Engineer: The target is a MobA-like NTP transferase domain-containing protein from Pseudomonadota.

Target sequence: MTIGIVIAAAGRGTRFTRAGGSGNKLNALLGNVTVFEQTLSQALASGMPVQVVTRPDNLPVQRVCAAHQIAVTLLASPGLGDSIAAGVAATPRWDGWLIHLADMPFVTPQIFIQTAAALRQYAIARPCFAQRPGHPVGFSAALRAPLCALHGDDGGRSLLHGQQVHLFSVDSADIMQDIDFPSQLSASE

Starting minibinder sequence: SNPGSLLSDEELEFFVEQQENRYADADTPAKKANVIKMFEKMLKSFKVSPKDIERYMSRLRKFAASQ

Here is the predicted structure of the unmutated complex.
């Protein structure tokens, strides 16, 4: 049973730019590495295979992936559903997928492992802090076909509504912490 | 149970199984060696006891020798 992590990294970061951020937020520095590289490094430290979905014009993300020998799927202008579907389709030998977002650099390797381990017993699993579900979202092999059918901006919410989702408790709000505003970069120092 | 660890015994068992699969799938001796090296670092980061780290490292090395 092989479970891997799909990182959706094709977003444009429009909210970040409107708040005064410069360029794509995934390429902004969070300490000594980019937001994207921190997210990737945490996923890799789980010991699971990783598939990244990004745009052809995001050369910095592609260079980080190449430096870590990480497989990349390129999509020109995807919604989140398109990115998830492409990442799942690119990994036909996997038996489960943790869907993660490239702008969530604080999710730790332990959370990835806990989510994946839950898929041995449950079709869908997510970490939960104080009754609030977070990321990543784990899907078992039973969800392969509906994941591959996602398109547009449907990030899998429709799949969660029609299914029982196993929530497991964690002791950190990091599962909900994304980067959307430039001020979040300086606060992390 | 491993009360000092960030992972339950069942979660650690799953994690070890994933590292065995990753070792088997690695296609060069250098990649295989890196799986073993990074495994010890990951167990330490999960706050696994030194005794249990030794046990899990022995398990992975025995798996590697059987390949």
């Amino acid at each position: 049973m092989t479970i891997g992590i799909v990182i959706a990294a094709a977003g444009r970061g429009t909210r970040f730019t409107r708040a005064g951020g410069s360029g794509n937020k995934l390429n902004a520095l969070l300490g000594n590495v980019t937001v994207f590289e921190q997210t990737l490094s945490q996923a890799l430290a789980s010991g699971m295979p990783v598939q990244v979905v990004t745009r052809p014009d995001n050369l910095p993300v592609q260079r980080v992936c190449a430096a870590h020998q990480i497989a990349v799927t390129l999509l020109a202008s995807p919604g989140l559903g398109d990115s998830i579907a492409a990442g799942v389709a690119a990994t036909p030998r996997w038996d489960g997928w943790l869907i993660h977002l490239a702008d969530m650099p604080f999710v730790t390797p332990q959370i990835f492992i806990q989510t994946a381990a839950a898929l041995r017993q449950y079709a869908i699993a997510r970490p939960c802090f104080a009754q609030r579900p977070g990321h990543p979202v784990g899907f078992s092999a039973a969800l392969r076909a509906p994941l591959c059918a996602l398109h547009g901006d449907d990030g899998g919410r429709s799949l969660l509504h029609g299914q029982q989702v196993h929530l497991f408790s964690v002791d950190s709000a990091d599962i909900m912490q994304d980067i959307d505003f430039p001020s979040q970069l300086s606060a992390s120092e | 149970s491993n009360p000092g660890s960030l992972l339950s015994d069942e979660e650690l068992e799953f994690f070890v199984e994933q590292q065995e699969n990753r070792y088997a799938d690695a296609d060069t001796p250098a990649k295989k060696a890196n799986v073993i090296k990074m495994f010890e670092k990951m167990l330490k980061s999960f706050k696994v006891s030194p005794k249990d780290i030794e046990r899990y490292m022995s398990r992975l090395r025995k798996f590697a020798a059987s390949q």

Analyst: All structures and effects of sequence changes here are computed predictions, not measurements.

Engineer: The first mutant is M42→T, in the binder's second helix, where methionine rests against target G47. In what direction, if any, would it move predicted binding?

Analyst: It stays about level, so the starting design remains the current lead. T42 only grazes target A45, while binder F15 gains contact with target S46, which may offset the loss at G47.

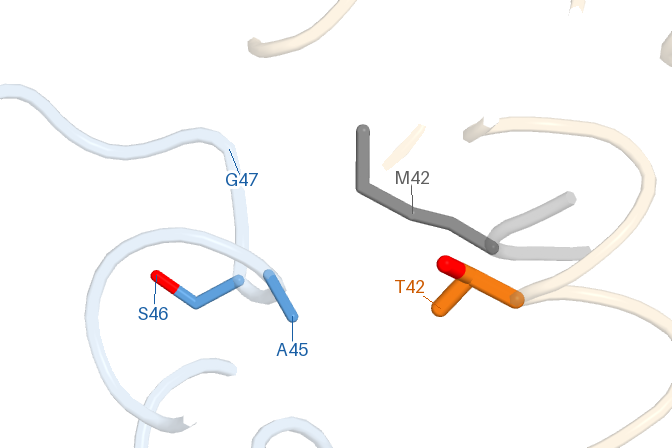
M42→T near target A45, S46 and G47, with the old side chain gray, the new one orange and target residues blue. Here and below, any dashes link polar atoms that lie close in one sampled model; the text goes by what most predictions agree on, which may be fewer bonds.

Engineer: F14, in the binder's first helix, lies against target I3, A116, A117 and R120. How does predicted affinity change with F14→N?

Analyst: It falls sharply, and the mutant has no reliable placement on the target. A small polar amide is probably a poor substitute for a ring covering this largely nonpolar patch.

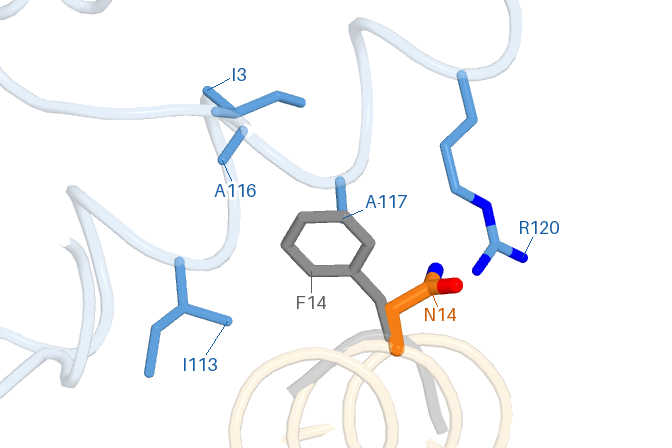
F14→N, overlaid on the earlier design's pose, with target I3, I113, A116, A117 and R120.

Engineer: Binder E11, in the first helix, touches target Q114 and hydrogen-bonds to it. With E11→D, is binding tightened or loosened?

Analyst: Tightened, by the prediction, and this becomes the current lead. D11 still touches Q114, without the hydrogen bond. Binder F15 picks up target S46, and binder L6 leaves target Q110. The shorter side chain may let the helix settle differently.

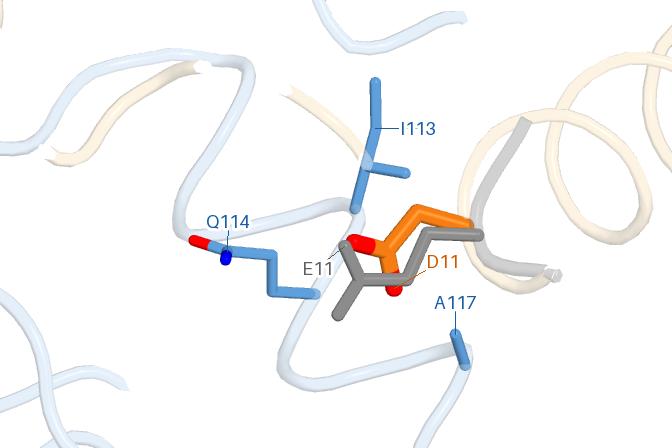
E11→D with target I113, Q114 and A117.

Engineer: In the current lead, first-helix Q18 just brushes target M1 and I3. Which way, if any, would Q18→Y move binding?

Analyst: Steeply downward in the prediction, with no dependable bound arrangement. Light contact need not mean spare room, and the rigid ring may not fit beside the start of the target chain.

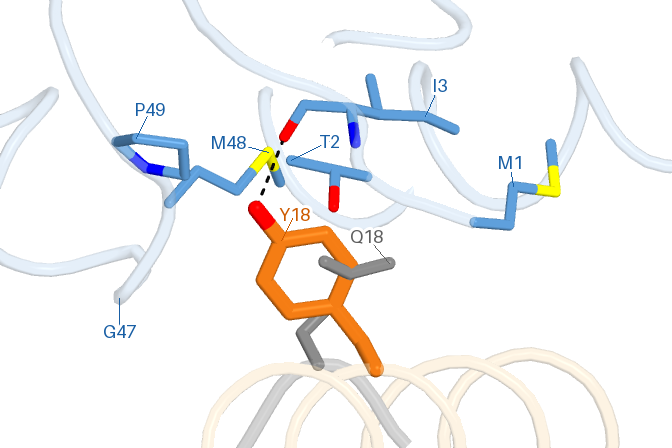
Q18→Y with target M1, T2, I3, G47, M48 and P49.

Engineer: Binder F14 now meets target M48 as well as I3, A116, A117 and R120. Describe the change in predicted affinity from F14→V.

Analyst: It drops a long way. Valine keeps only A117 and R120, and binder F15 loses target S46. A new hydrogen bond from binder E10 to target Q121 and contact between binder D11 and target A117 do not compensate. Taken with asparagine, this suggests the position needs reach as well as nonpolar character.

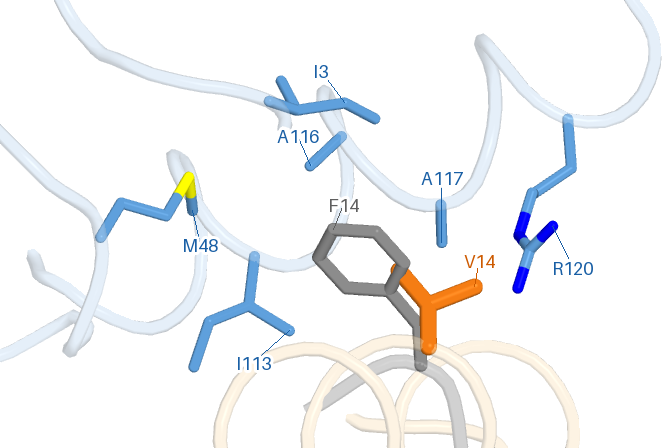
F14→V with target I3, M48, I113, A116, A117 and R120.

Engineer: Back to binder Q18 and its light touch on target M1 and I3. Does Q18→R tighten or loosen binding?

Analyst: It is predicted to loosen it greatly, and no trustworthy pose emerges. Arginine and tyrosine differ in chemistry but are both larger than glutamine, so crowding is a plausible shared cause.

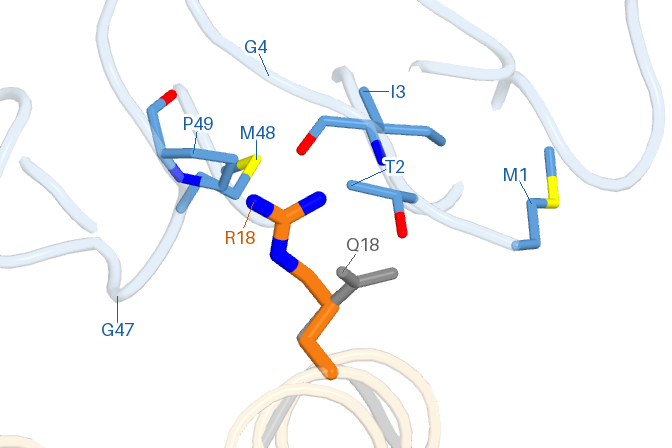
Q18→R, overlaid on the earlier design's pose, with target M1, T2, I3, G4, G47, M48 and P49.

Engineer: Binder D11 sits against target Q114. Where, if anywhere, would D11→Y take predicted binding?

Analyst: Far downward, leaving the binder's placement uncertain. Aspartate does better here than glutamate and much better than tyrosine, which suggests a preference for a short side chain facing the target's helix.

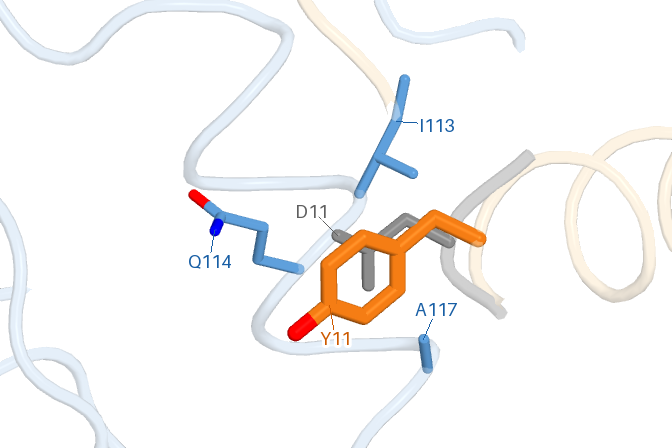
D11→Y with target I113, Q114 and A117.

Engineer: R22, in the binder's first helix, leans on G47 in a target loop. What happens to predicted affinity with R22→E?

Analyst: It falls heavily, with no convincing bound structure. One possibility is that the loop presents backbone carbonyl oxygens, which a negative carboxylate would repel and could not donate a hydrogen bond to.

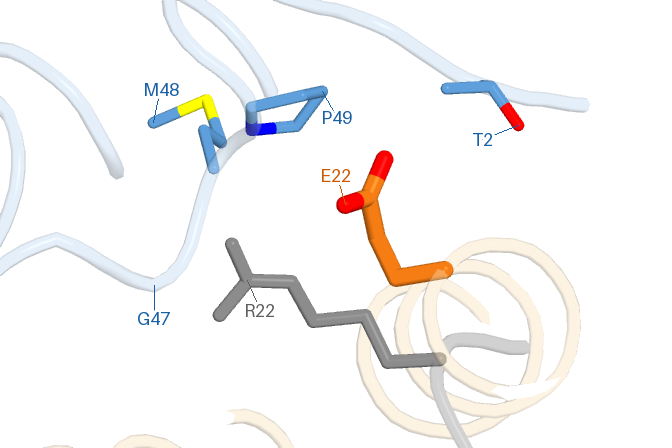
R22→E with target T2, G47, M48 and P49.

Engineer: P3, in the binder's opening loop, skims target D171. With P3→N, is modelled binding tighter or looser?

Analyst: Looser, by the look of it. N3 makes no lasting target contact, and binder F15 loses target S46. Proline's rigidity may help hold the loop in a useful shape.

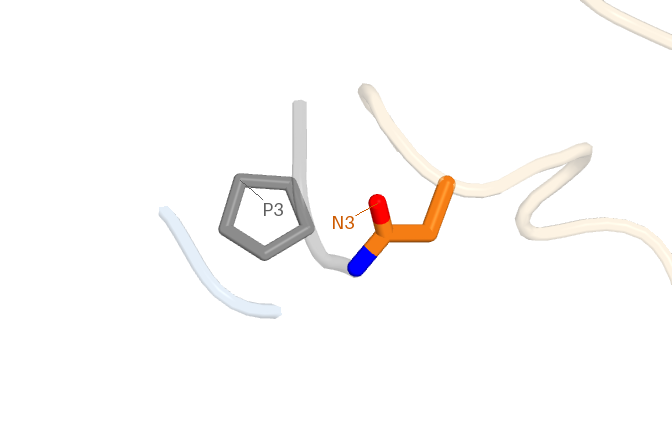
P3→N, with the old binder overlaid on the new pose and no target residue near enough to draw.

Engineer: Next door, binder N2 lightly touches target T108 and S172. In what direction, if any, would N2→H move binding?

Analyst: Downward, according to the prediction. H2 finds no stable partner, and binder F15 again parts from target S46. Such faint original contacts do not explain the decline well.

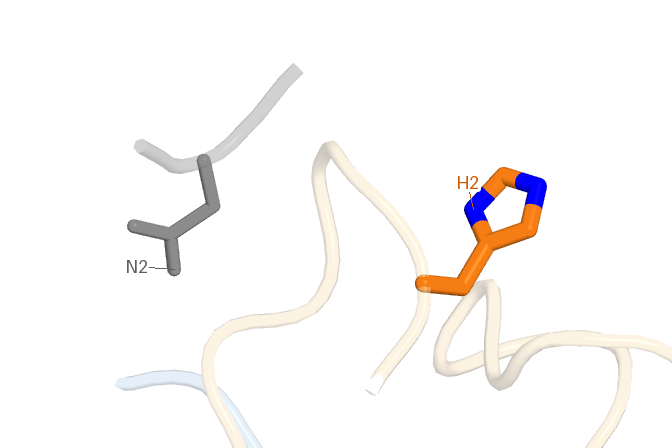
N2→H, with the old binder overlaid on the new pose and no target residue within drawing range.

Engineer: Binder G4, in the same loop, has no consistent target contact. How does predicted affinity respond to G4→S?

Analyst: It holds roughly steady, and the swap is not kept. Serine just reaches target D171, so a small side chain seems tolerated without adding much.

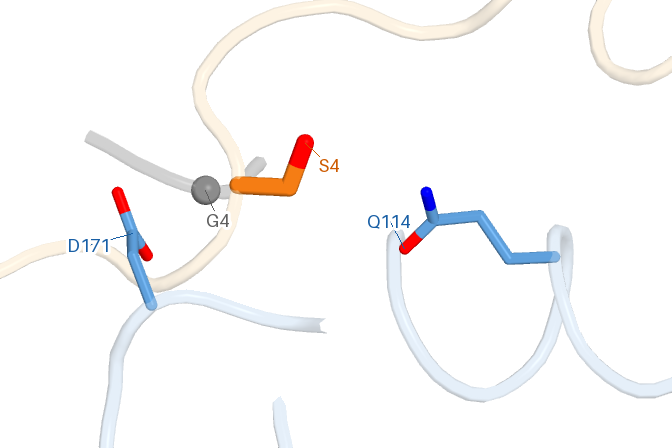
G4→S with target Q114 and D171.

Engineer: F39, in the binder's second helix, also lacks steady contact with the target. Does F39→M tighten or loosen binding?

Analyst: It tightens it in the prediction, so M39 joins D11 in the current lead. Methionine has no steady target contact either. However, binder L6 regains target Q110, and binder Q18 and Q19 gain hydrogen bonds to the backbones of target I3 and G47, respectively. Binder F46 loses target P109. The effect is probably indirect, perhaps through how the binder's helices fit together.

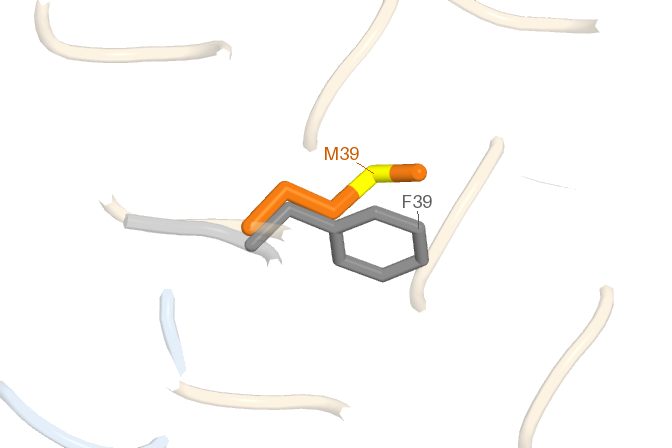
F39→M, with no target residue close enough to show.

Engineer: Binder Q19, in the first helix, now lies against target G47 and bonds to its backbone. Which way, if any, would Q19→T shift predicted binding?

Analyst: Downward. T19 has no persistent target contact, and binder Q18 loses its backbone bonds to target M1 and I3. Binder M42 trades target G47 for P109, while binder F46 gains P109 and binder L7 gains target Q114. Threonine is probably too short to reach G47, letting the interface slip.

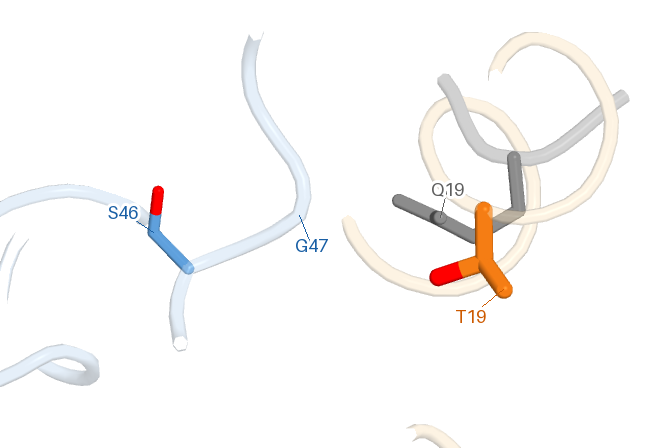
Q19→T with target S46 and G47.

Engineer: L7, in the binder's opening loop, nestles against target Q110 and I113. Describe the change in predicted affinity from L7→F.

Analyst: It falls sharply. F7 touches the same two residues, and the only contact lost is between binder M42 and target A45. That hardly explains so large a drop, though a flat ring may fit this surface less well than branched leucine.

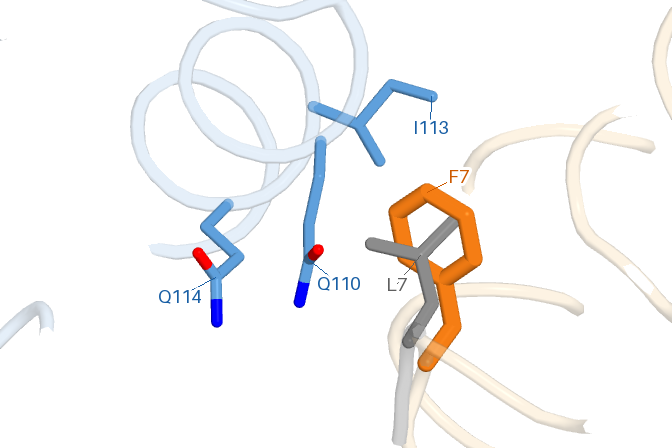
L7→F with target Q110, I113 and Q114.

Engineer: Binder N21, in the first helix, hydrogen-bonds to the backbone of target M1. With N21→D, is predicted binding tightened or loosened?

Analyst: Seemingly neither, so the current lead keeps asparagine. D21 also bonds to that backbone, plausibly because the two side chains are similar in size and both offer an accepting oxygen.

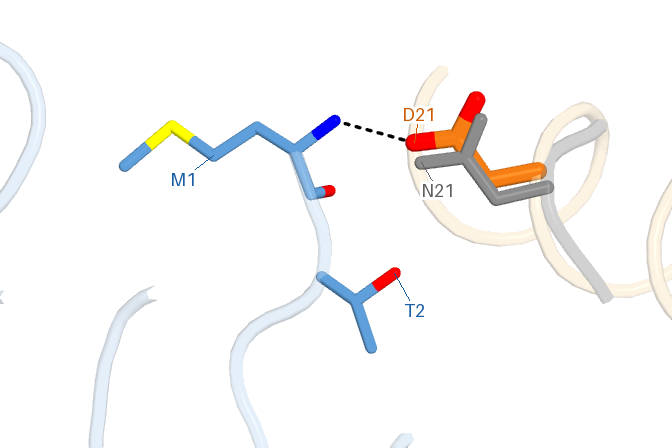
N21→D with target M1 and T2.

Engineer: Binder R22 now both rests on target G47 and hydrogen-bonds to its backbone. In what direction, if any, would R22→N move binding?

Analyst: Upward in the prediction, making this the current lead. N22 keeps a backbone bond to G47 without the packing, so neither length nor positive charge seems necessary. Arginine and asparagine can both donate a hydrogen bond, whereas glutamate cannot, and the shorter asparagine may lose less flexibility in doing so.

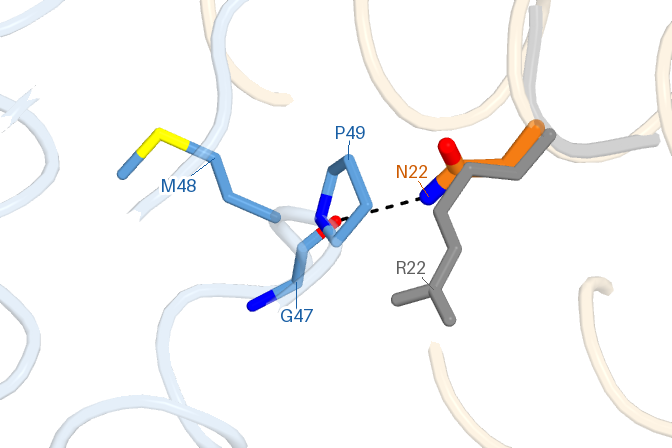
R22→N with target G47, M48 and P49.

Engineer: Which design comes out best overall?

Analyst: The mutant carrying E11→D/R22→N/F39→M. Its predicted binding is far better than the starting design's, and its interface is modelled with confidence.

Final sequence: SNPGSLLSDEDLEFFVEQQENNYADADTPAKKANVIKMMEKMLKSFKVSPKDIERYMSRLRKFAASQ

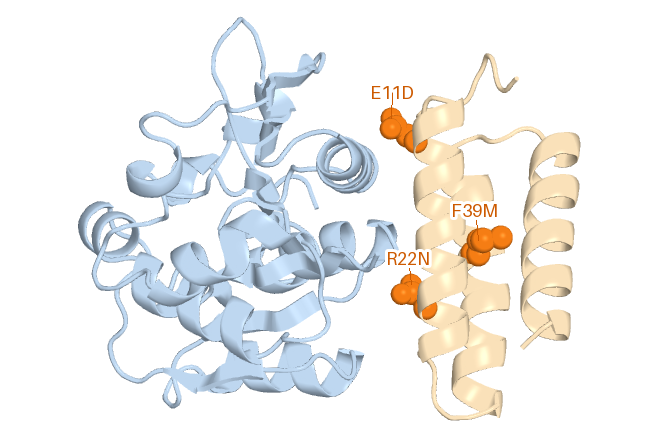
The final complex, with the target pale blue, the binder pale orange and side chains that differ from the start as orange spheres.

Engineer: What does this target want from a binder?

Analyst: The predictions favor a large nonpolar side chain at binder position 14, where phenylalanine spans target I3, A116, A117 and R120. Nearby, binder L7, F15 and F46 gather around target I113, and binder E17 forms a salt bridge with target R120, although no swap tests F15, F46 or E17.

They also favor amides that hydrogen-bond to the target's backbone: binder Q18 to M1 and I3, binder Q19 and N22 to G47, and binder N21 to M1, where aspartate serves about equally. A short aspartate suits position 11 beside target Q114, and methionine is preferred to phenylalanine at 39, apparently indirectly.

On the binder, the predictions argue against shrinking F14 or Q19, adding bulk at 7, 11 or 18, and putting glutamate at 22. They also favor keeping N2 and P3, even though both make only faint contact with the target.